# A nanobody interface with a DUF4911 domain-containing protein

The starting design was a nanobody (VHH) set against an acidic helix and the C-terminal stretch of a DUF4911 domain-containing protein from Sandaracinus amylolyticus. All structures were computed, so every effect on binding is a prediction rather than a measurement.

Target sequence: MSDTTDGASHVPLGEGLVVRRLRMQPSDIVRLRGILAGYDGLASAHGDRTGVVVLVTTTDREAELDEWLEDVAREIALEVIAE

Starting nanobody: QVQLVESGGGLVQAGGSLRLSCAVSGRTLSTWAVGWFRQAPGKEREFVAGIQWKSGKTYVADSAKGRFTISRDNAKNSVYLQMDSLKPEDTALYYCAATNRYLRLSEATVDDFDYWGQGTQVTVSS

Structure prediction before any mutation:
């Protein structure tokens, strides 16, 4: 059962990549992806069915991603998960 | 769980300086932000300053801007509030607090923070 993850928990830390693991309501994942799509490839989103989302971006966009998450947090409850 | 222990409070003359420390322990990898709040007798607890745990980005409330500086030492898992040019109105019980929730520090409120220290008293005499 745990073998069928969609890749959210398996995204490796690569050279030059930044990863953010978040907990949110599963119903908010579609909304988060929709908002993210308007931000010119800011990050890739890899969710699972339990409400864990992994966002991956490049090191040079780390600050931009965190600013974006602060803005999204006004509308979607987002918790940090240990990396 | 995150645990917070404040230290460094005391009595100081107006115009003086004091440095508060907050030792942060436990599951700190999930921490988004650590902040300082203060509560004067008969008043509501108010946000003073905060720091994003990983990025180090800071915010200082208007009442303390230019006088207080917040910083961290990742090696010691500690957050510091340097208070300069102290005034009698800075007299309060100062609390360290932490949250796992993403938020913008300029909008931080008491309800955003789930983990609290016991507080350390700062008394500024004229």
């Amino acid at each position: 059962m745990s073998d069928t993850t969609d890749g959210a928990s398996h995204v490796p830390l690569g050279e030059g990549l930044v990863v953010r693991r978040l907990r949110m309501q599963p119903s908010d994942i579609v909304r988060l992806r929709g908002i993210l799509a308007g931000y010119d490839g800011l990050a890739s989103a890899h969710g699972d069915r339990t409400g864990v989302v992994v966002l991956v971006t490049t090191t040079d966009r780390e600050a931009e991603l965190d600013e974006w998450l602060e803005d999204v947090a006004r509308e979607i409850a987002l918790e940090v998960i240990a990396e | 769980q995150v645990q917070l222990v404040e230290s460094g409070g005391g009595l100081v003359q107006a115009g003086g300086s004091l440095r508060l420390s907050c030792a942060v322990s436990g599951r700190t990898l999930s921490t988004w932000a650590v902040g300082w709040f203060r509560q004067a007798p008969g008043k509501e607890r108010e946000f003073v300053a905060g720091i994003q745990w990983k990025s180090g980005k800071t915010y200082v409330a208007d009442s303390a801007k230019g006088r207080f500086t917040i910083s961290r030492d990742n090696a010691k898992n500690s957050v510091y509030l340097q208070m300069d040019s102290l005034k009698p109105e800075d007299t309060a019980l100062y609390y360290c607090a932490a949250t796992n929730r993403y938020l913008r520090l300029s909008e931080a409120t008491v309800d955003d923070f789930d983990y609290w220290g016991q507080g350390t008293q700062v008394t500024v005499s004229s």

Numbering is sequential along each chain, not by an antibody scheme. In CDR3, Tyr102 lay among target Leu22, Leu69, Leu78 and Val80, and the backbones of Asn100 and Tyr102 hydrogen-bonded to those of target Val80 and Leu78, respectively. Binder Arg104 and Glu107 formed salt bridges with the helix. In CDR1, Trp32 rested against target Glu70 and Val80, while CDR2 supplied polar contacts through Gln52, Lys54 and Lys57.

## Charged contacts of CDR2 and CDR3

The first design combined Lys54Pro and Arg101Gly. Lys54 had formed a salt bridge with target Glu83, and Arg101 had grazed target Leu78 and Glu79. The pair was predicted to destabilize the complex severely. No reliable binding arrangement emerged, perhaps because rigid proline or flexible glycine altered the loops.

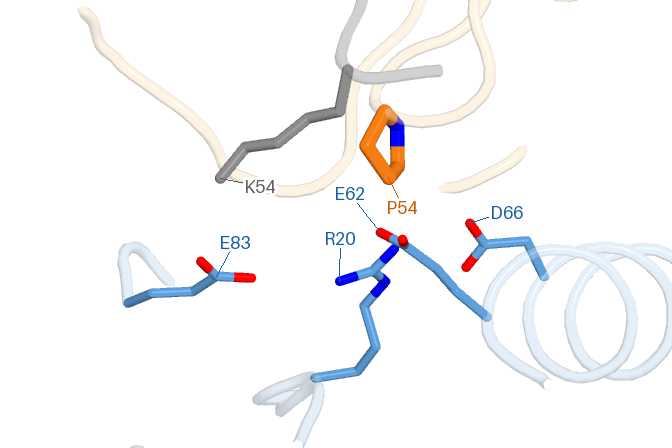
Lys54Pro laid onto the parent pose near target Arg20, Glu62, Asp66 and Glu83, with the old side chain gray, the new one orange and target residues blue. Each close-up shows one of several predicted models, with close polar atoms joined by dashes; the description keeps to bonds found in a majority of the models.

Next came Gln52Lys and Arg104His. Gln52 had hydrogen-bonded to target Glu70; Arg104 had paired with target Glu67, Glu70 and Asp71, close to the target's positive Arg74. This design was predicted to bind more tightly and became the parent sequence, the base for further substitutions. Lys52 formed a salt bridge with target Glu70, while His104 hydrogen-bonded to target Glu70 and Asp71 and leaned on Arg74. Moving the positive charge may have eased repulsion while preserving attraction to the helix, though neither substitution was tested alone. Elsewhere, Lys54 paired with target Glu62, and Tyr102 traded its backbone bond to target Leu78 for hydrogen bonds to target Arg20 and Asp66.

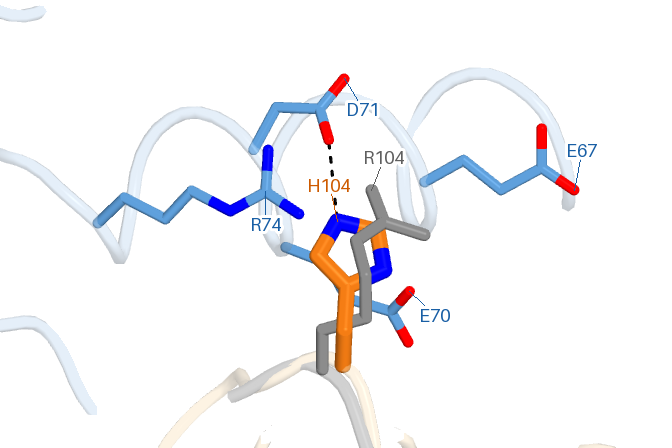
Arg104His beside target Glu67, Glu70, Asp71 and Arg74.

## CDR1 and binder position 103

Ser30Met and Leu103Tyr replaced a serine lying against target Val80 and Ala82 and a leucine brushing target Glu70. The modelled interface deteriorated sharply. Met30 met target Ile81 and Ala82, Tyr103 remained peripheral, and Tyr102 lost its hydrogen bonds to target Arg20 and Asp66. The added bulk may have shifted the loops.

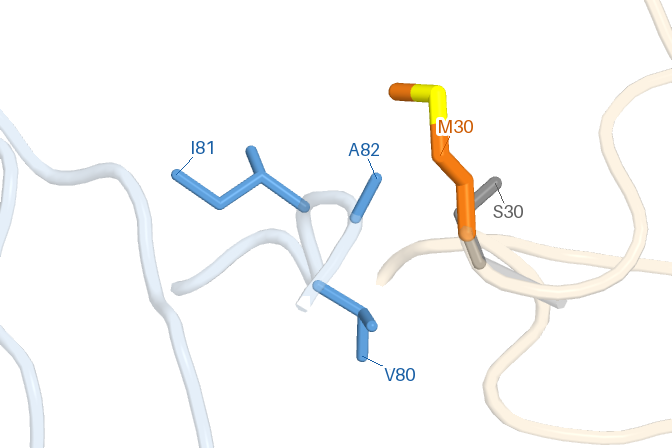
Ser30Met beside target Val80, Ile81 and Ala82.

Leu29Asn and Leu103Val changed leucines that lightly touched target Val80 and Glu70, respectively. The result was expected to be a much weaker binder. Asn29 reached target Ala82, but Tyr102 again lost those hydrogen bonds, suggesting an indirect disturbance of CDR3.

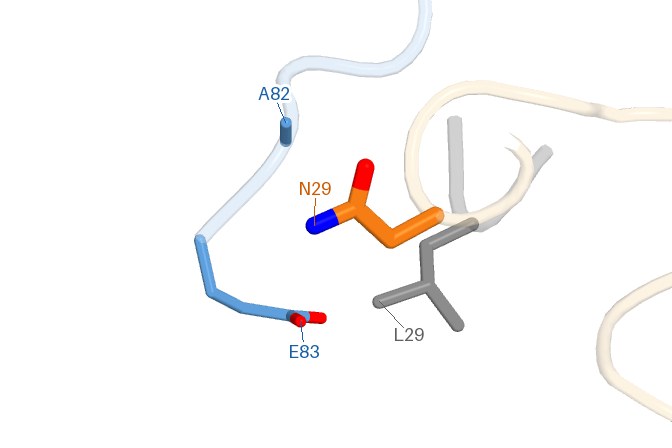
Leu29Asn near target Ala82 and Glu83.

Trp32Phe, made alone, shrank the ring that covered target Asp66 and Glu70. It was predicted to be highly damaging. Phe32 kept no consistent contact with the target, so the larger indole was probably needed to reach the helix.

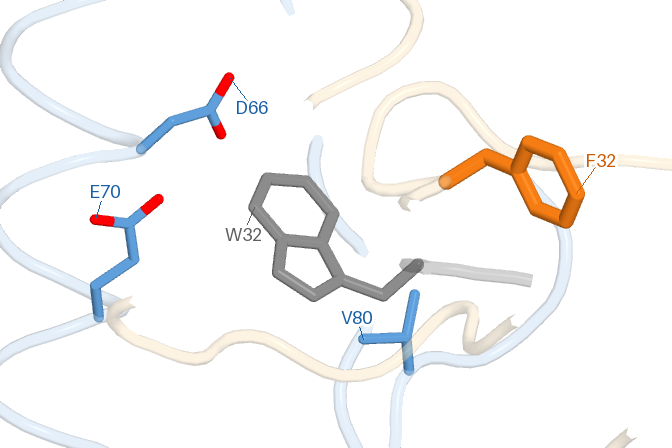
Trp32Phe with target Asp66, Glu70 and Val80.

## Binder position 102, between helix and loop

Lys54Gln was paired with Tyr102Asp. Lys54 had lain against target Arg20 and paired with Glu62; Tyr102 had occupied the target's hydrophobic patch while bonding to its Arg20 and Asp66. The design was predicted to bind far more weakly. It could not be placed with confidence, plausibly because a carboxylate suits neither leucines nor their acidic neighbors.

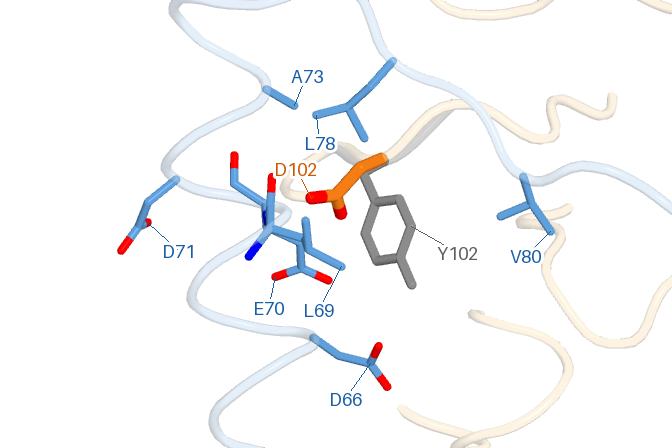
Tyr102Asp laid onto the parent pose among target Asp66, Leu69, Glu70, Leu78 and Val80.

Arg101Lys and Tyr102His altered the light contact with target Leu78 and Glu79 and the ring in the hydrophobic patch. A large destabilization of the complex was predicted. The binding geometry was uncertain; histidine, smaller and more polar than tyrosine, may have covered the patch poorly.

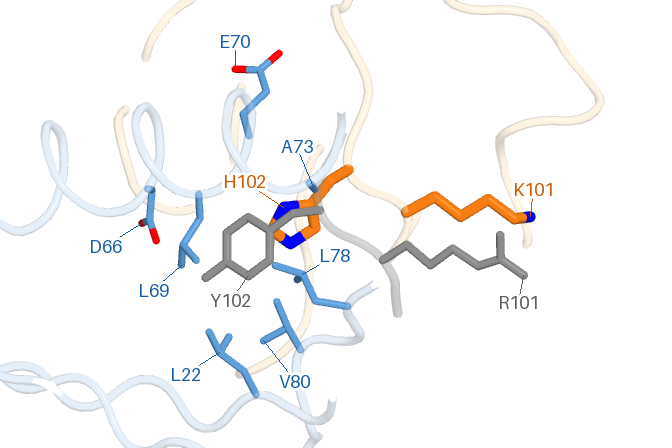
Tyr102His and Arg101Lys near target Leu22, Leu69, Leu78 and Val80.

Arg27Val and Tyr102Ala replaced an arginine with no stable target contact and the same tyrosine. Together they were predicted to be very damaging. Again no dependable arrangement was found, probably because alanine's methyl group left the target's nonpolar side chains uncovered.

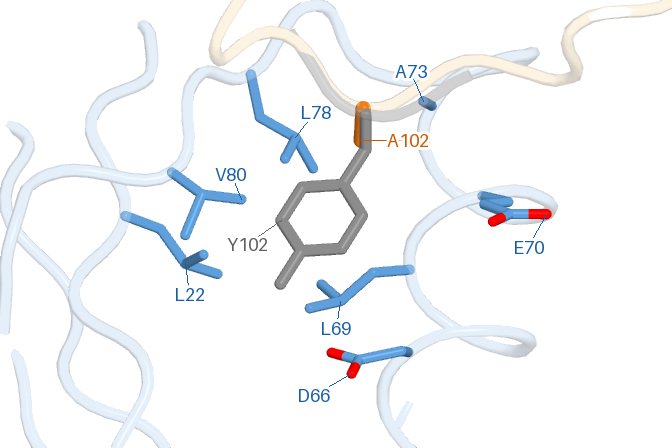
Tyr102Ala among target Leu22, Leu69, Leu78 and Val80.

## CDR1 and the charged rim

In the design with Arg27Met and Lys52Tyr, the old arginine had lacked a steady partner, while the lysine had paired with target Glu70. Much weaker binding was expected. Met27 skimmed target Ala82, and Tyr52 lay against target Glu70 without compensating its charge. That loss may have contributed, along with Tyr102's lost hydrogen bonds to target Arg20 and Asp66.

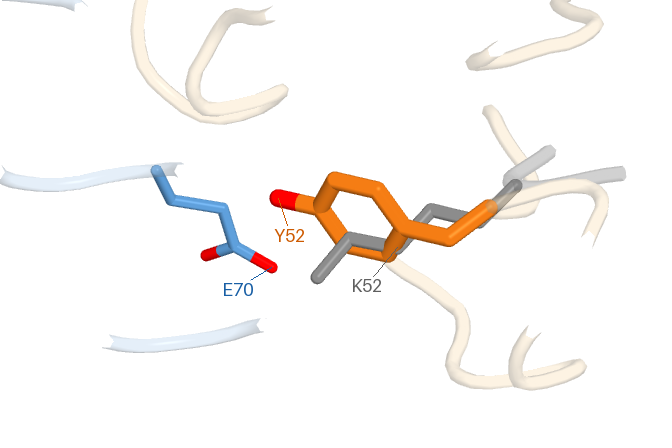
Lys52Tyr beside target Glu70.

Leu29Ile and Glu107Thr changed a glancing contact with target Val80 and a salt bridge with target Arg74. The modelled interface deteriorated greatly. Ile29 settled against target Ala82, but short, neutral Thr107 scarcely reached target Arg74, making the missing charge pair a likely contributor.

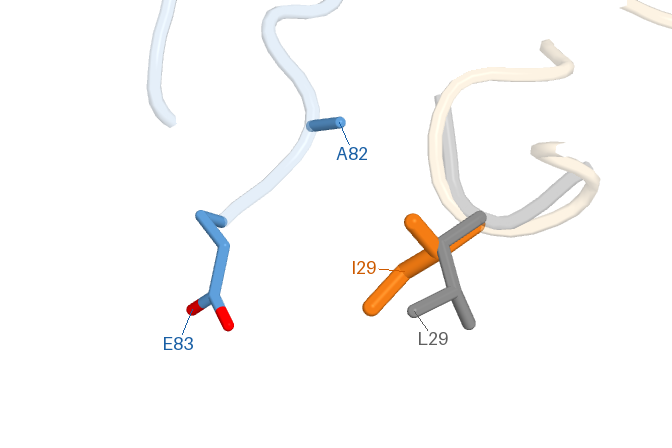
Leu29Ile near target Ala82 and Glu83.

Ser30Arg and Arg101Lys replaced the serine against target Val80 and Ala82 and the arginine skirting target Leu78 and Glu79. This design was predicted to bind more weakly. Arg30 met target Ile81 and Ala82, and Lys101 stayed marginal. Tyr102 lost contact with target Glu70, and Lys54 its bridge to target Glu62, but no clear cause stood out.

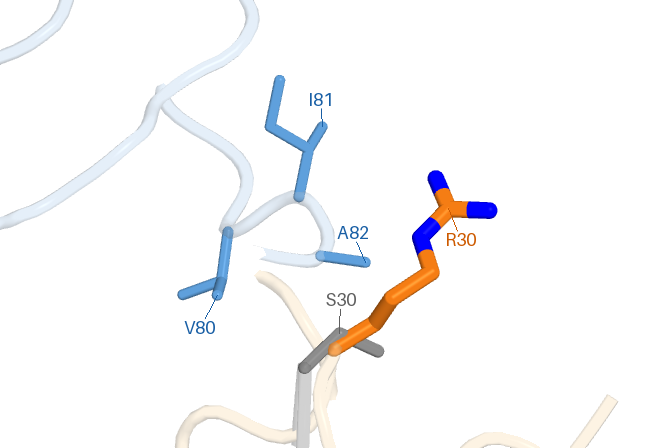
Ser30Arg beside target Val80, Ile81 and Ala82.

## The middle of CDR3

Tyr102Trp, on its own, enlarged the ring seated among target Leu22, Leu69, Leu78 and Val80. It was predicted to destabilize the complex strongly. No trustworthy placement resulted, suggesting that this site required a particular shape as well as aromatic character.

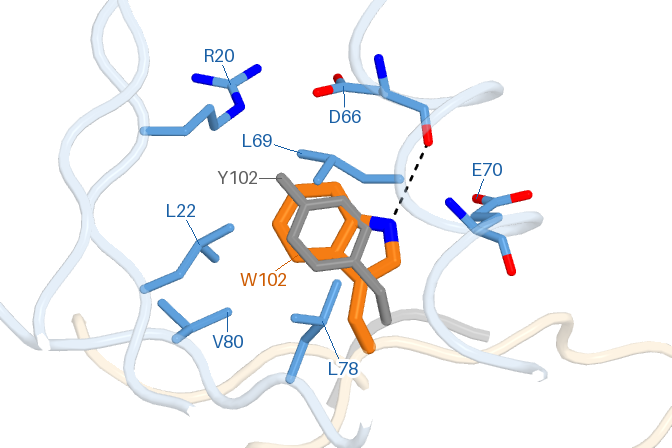
Tyr102Trp among target Arg20, Leu22, Asp66, Leu69, Leu78 and Val80.

Leu103Phe exchanged the leucine that brushed target Glu70 for an aromatic residue. It was predicted to be tolerated, with essentially no change, and was not carried forward. Phe103 made the same faint contact, so the ring apparently added little.

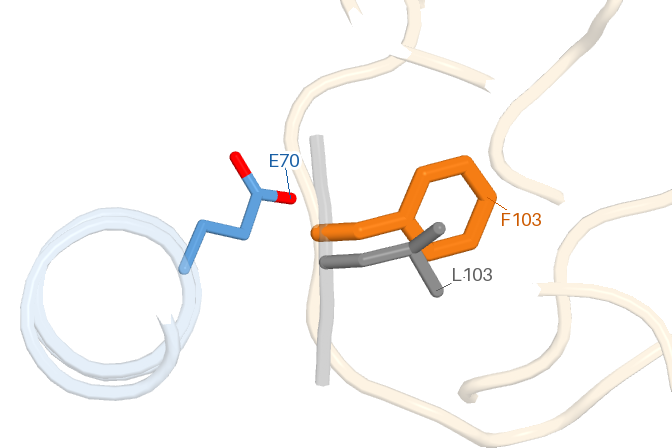
Leu103Phe near target Glu70.

Lys54Gln returned alongside Asn100Phe. Lys54 had contacted target Arg20 and Glu62, and Asn100 had shared a backbone hydrogen bond with target Val80. The design was expected to be a far weaker binder. Gln54 hydrogen-bonded to target Arg20 and Phe100 kept the backbone bond, but Tyr102 no longer pressed against target Asp66 and Glu70. The bulky new ring may have reshaped CDR3, though its effect was not isolated.

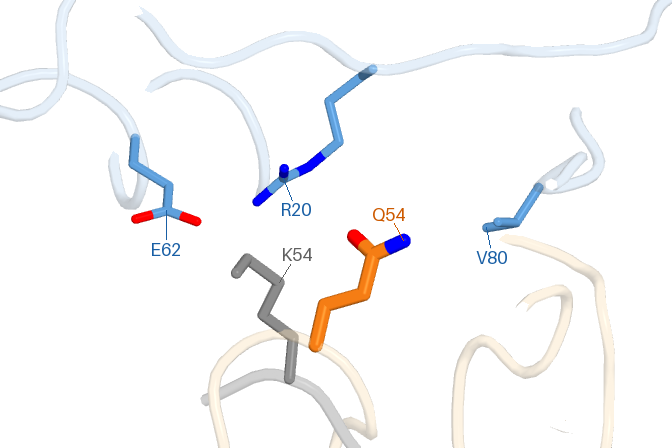
Lys54Gln with target Arg20, Glu62 and Val80.

Leu29Met and Arg101Phe replaced residues in loose contact, the first with target Val80 and the second with target Leu78 and Glu79. The modelled interface improved, and both entered the parent sequence. Phe101 lay along target Ala77, Leu78 and Glu79, while Met29 remained peripheral. Ser30 gained a hydrogen bond to the backbone of target Ala82, and Tyr102 regained its backbone bond to target Leu78. A flat ring plausibly covered this loop better than flexible arginine, although the pair shared the credit. Lys54 lost its salt bridge to target Glu62, which therefore appeared dispensable.

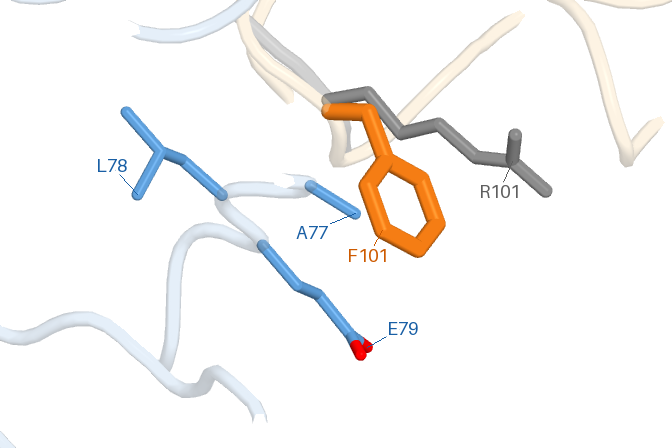
Arg101Phe beside target Ala77, Leu78 and Glu79.

Phe101Arg and Tyr102Phe then removed the ring along target Ala77 to Glu79 and the hydroxyl of the tyrosine bonded to target Arg20 and Asp66. Weaker binding was predicted. Arg101 made only slight contact, and Phe102 stayed in the hydrophobic patch without the tyrosine's hydrogen bonds. Either loss could have explained the decline.

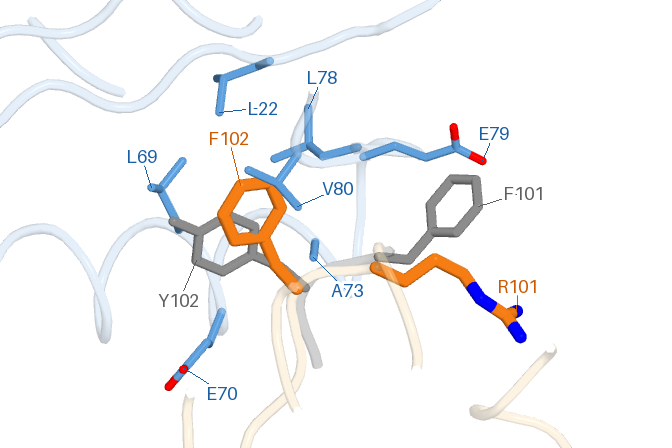
Tyr102Phe and Phe101Arg near target Leu22, Leu69, Leu78, Glu79 and Val80.

Leu103Ala shortened a side chain that only grazed target Glu70. This substitution alone was predicted to be severely damaging. Ala103 had no lasting target contact, and neighboring Tyr102 lost its hydrogen bonds to target Arg20 and Asp66. Since phenylalanine had been tolerated, bulk at binder position 103 probably supported the loop's shape.

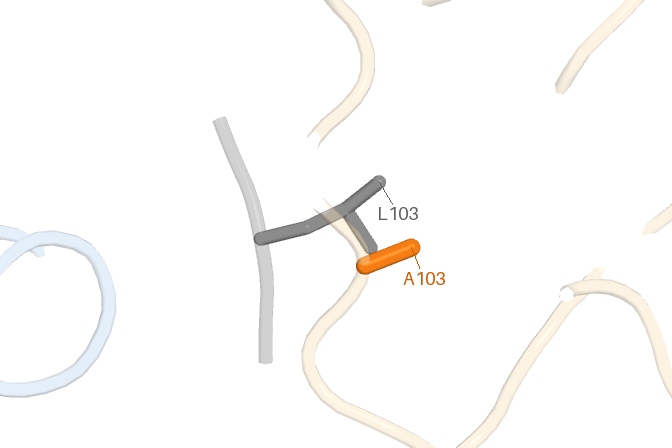
Leu103Ala, with no target residue close enough to be drawn.

Phe101Val and Leu103Val replaced the ring along target Ala77 to Glu79 and the leucine near target Glu70. The design was predicted to bind much more weakly. Val101 retained only target Glu79, and Val103 still brushed target Glu70. Short, branched valines may have provided both less coverage and poorer loop support.

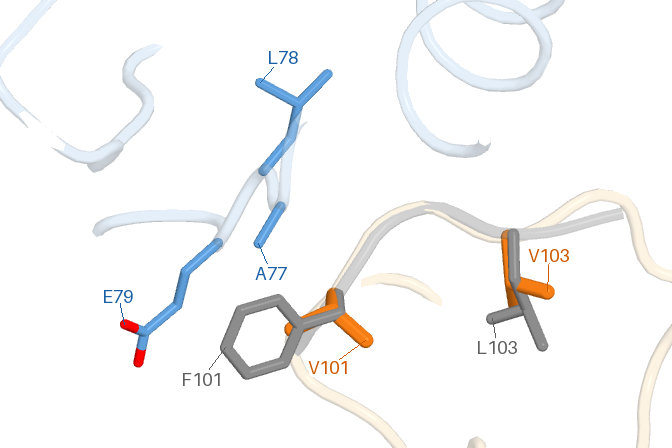
Phe101Val and Leu103Val with target Ala77, Leu78 and Glu79.

## CDR1 beside the target's C-terminus

Met29Ser changed a residue in faint contact with target Val80 and Ala82. It was predicted to be advantageous and joined the parent sequence. Ser29 touched the same residues just as lightly, while His104 drew against target Asp71. A small polar side chain may have suited this edge, but the contacts did not clearly explain the gain.

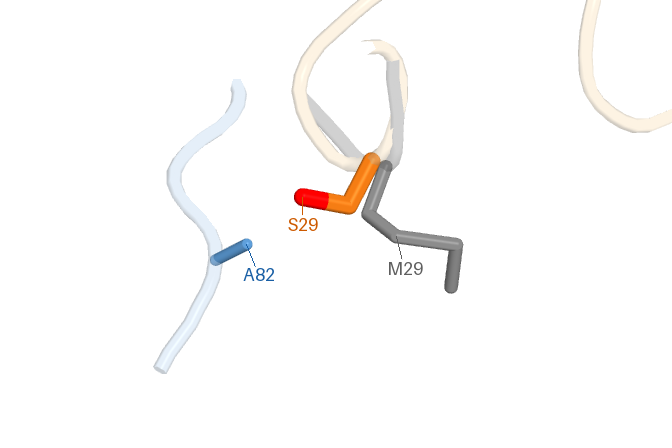
Met29Ser near target Ala82.

## The whole interface

The best design carried Leu29Ser, Gln52Lys, Arg101Phe and Arg104His. Its interface was modelled with confidence, and it was expected to be a far stronger binder than the starting nanobody.

Final nanobody: QVQLVESGGGLVQAGGSLRLSCAVSGRTSSTWAVGWFRQAPGKEREFVAGIKWKSGKTYVADSAKGRFTISRDNAKNSVYLQMDSLKPEDTALYYCAATNFYLHLSEATVDDFDYWGQGTQVTVSS

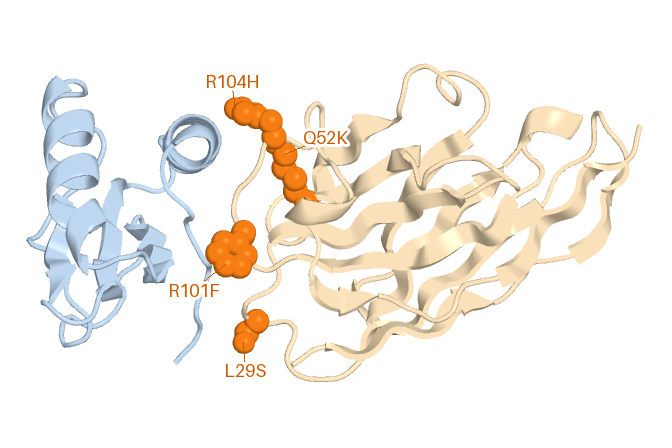
The whole final complex, with the target pale blue, the binder pale orange and side chains that differ from the start as orange spheres.

The predictions favored an aromatic center. Binder Tyr102 filled the patch formed by target Leu22, Leu69, Leu78 and Val80 while hydrogen-bonding to target Arg20 and Asp66. Of its replacements, only phenylalanine kept a recognizable fit. Around it, the preferred binder had tryptophan at 32 to reach the helix, phenylalanine at 101 to cover the target's loop, and leucine or phenylalanine at 103, probably as internal support. Backbone hydrogen bonds from binder positions 100 and 102 held CDR3 along that loop.

Against the charged helix, the predictions favored binder Lys52 opposite target Glu70, a largely neutral His104 beside target Glu70 and Asp71, and Glu107 opposite target Arg74. These preferences, like that for Phe101, rested on paired substitutions. Serines suited binder positions 29 and 30. The models argued against shrinking binder residues 32 or 103 or replacing Tyr102 and, less certainly, against adding bulk at 30 or 100, removing the charges at 52 or 107, or introducing proline at 54 with glycine at 101.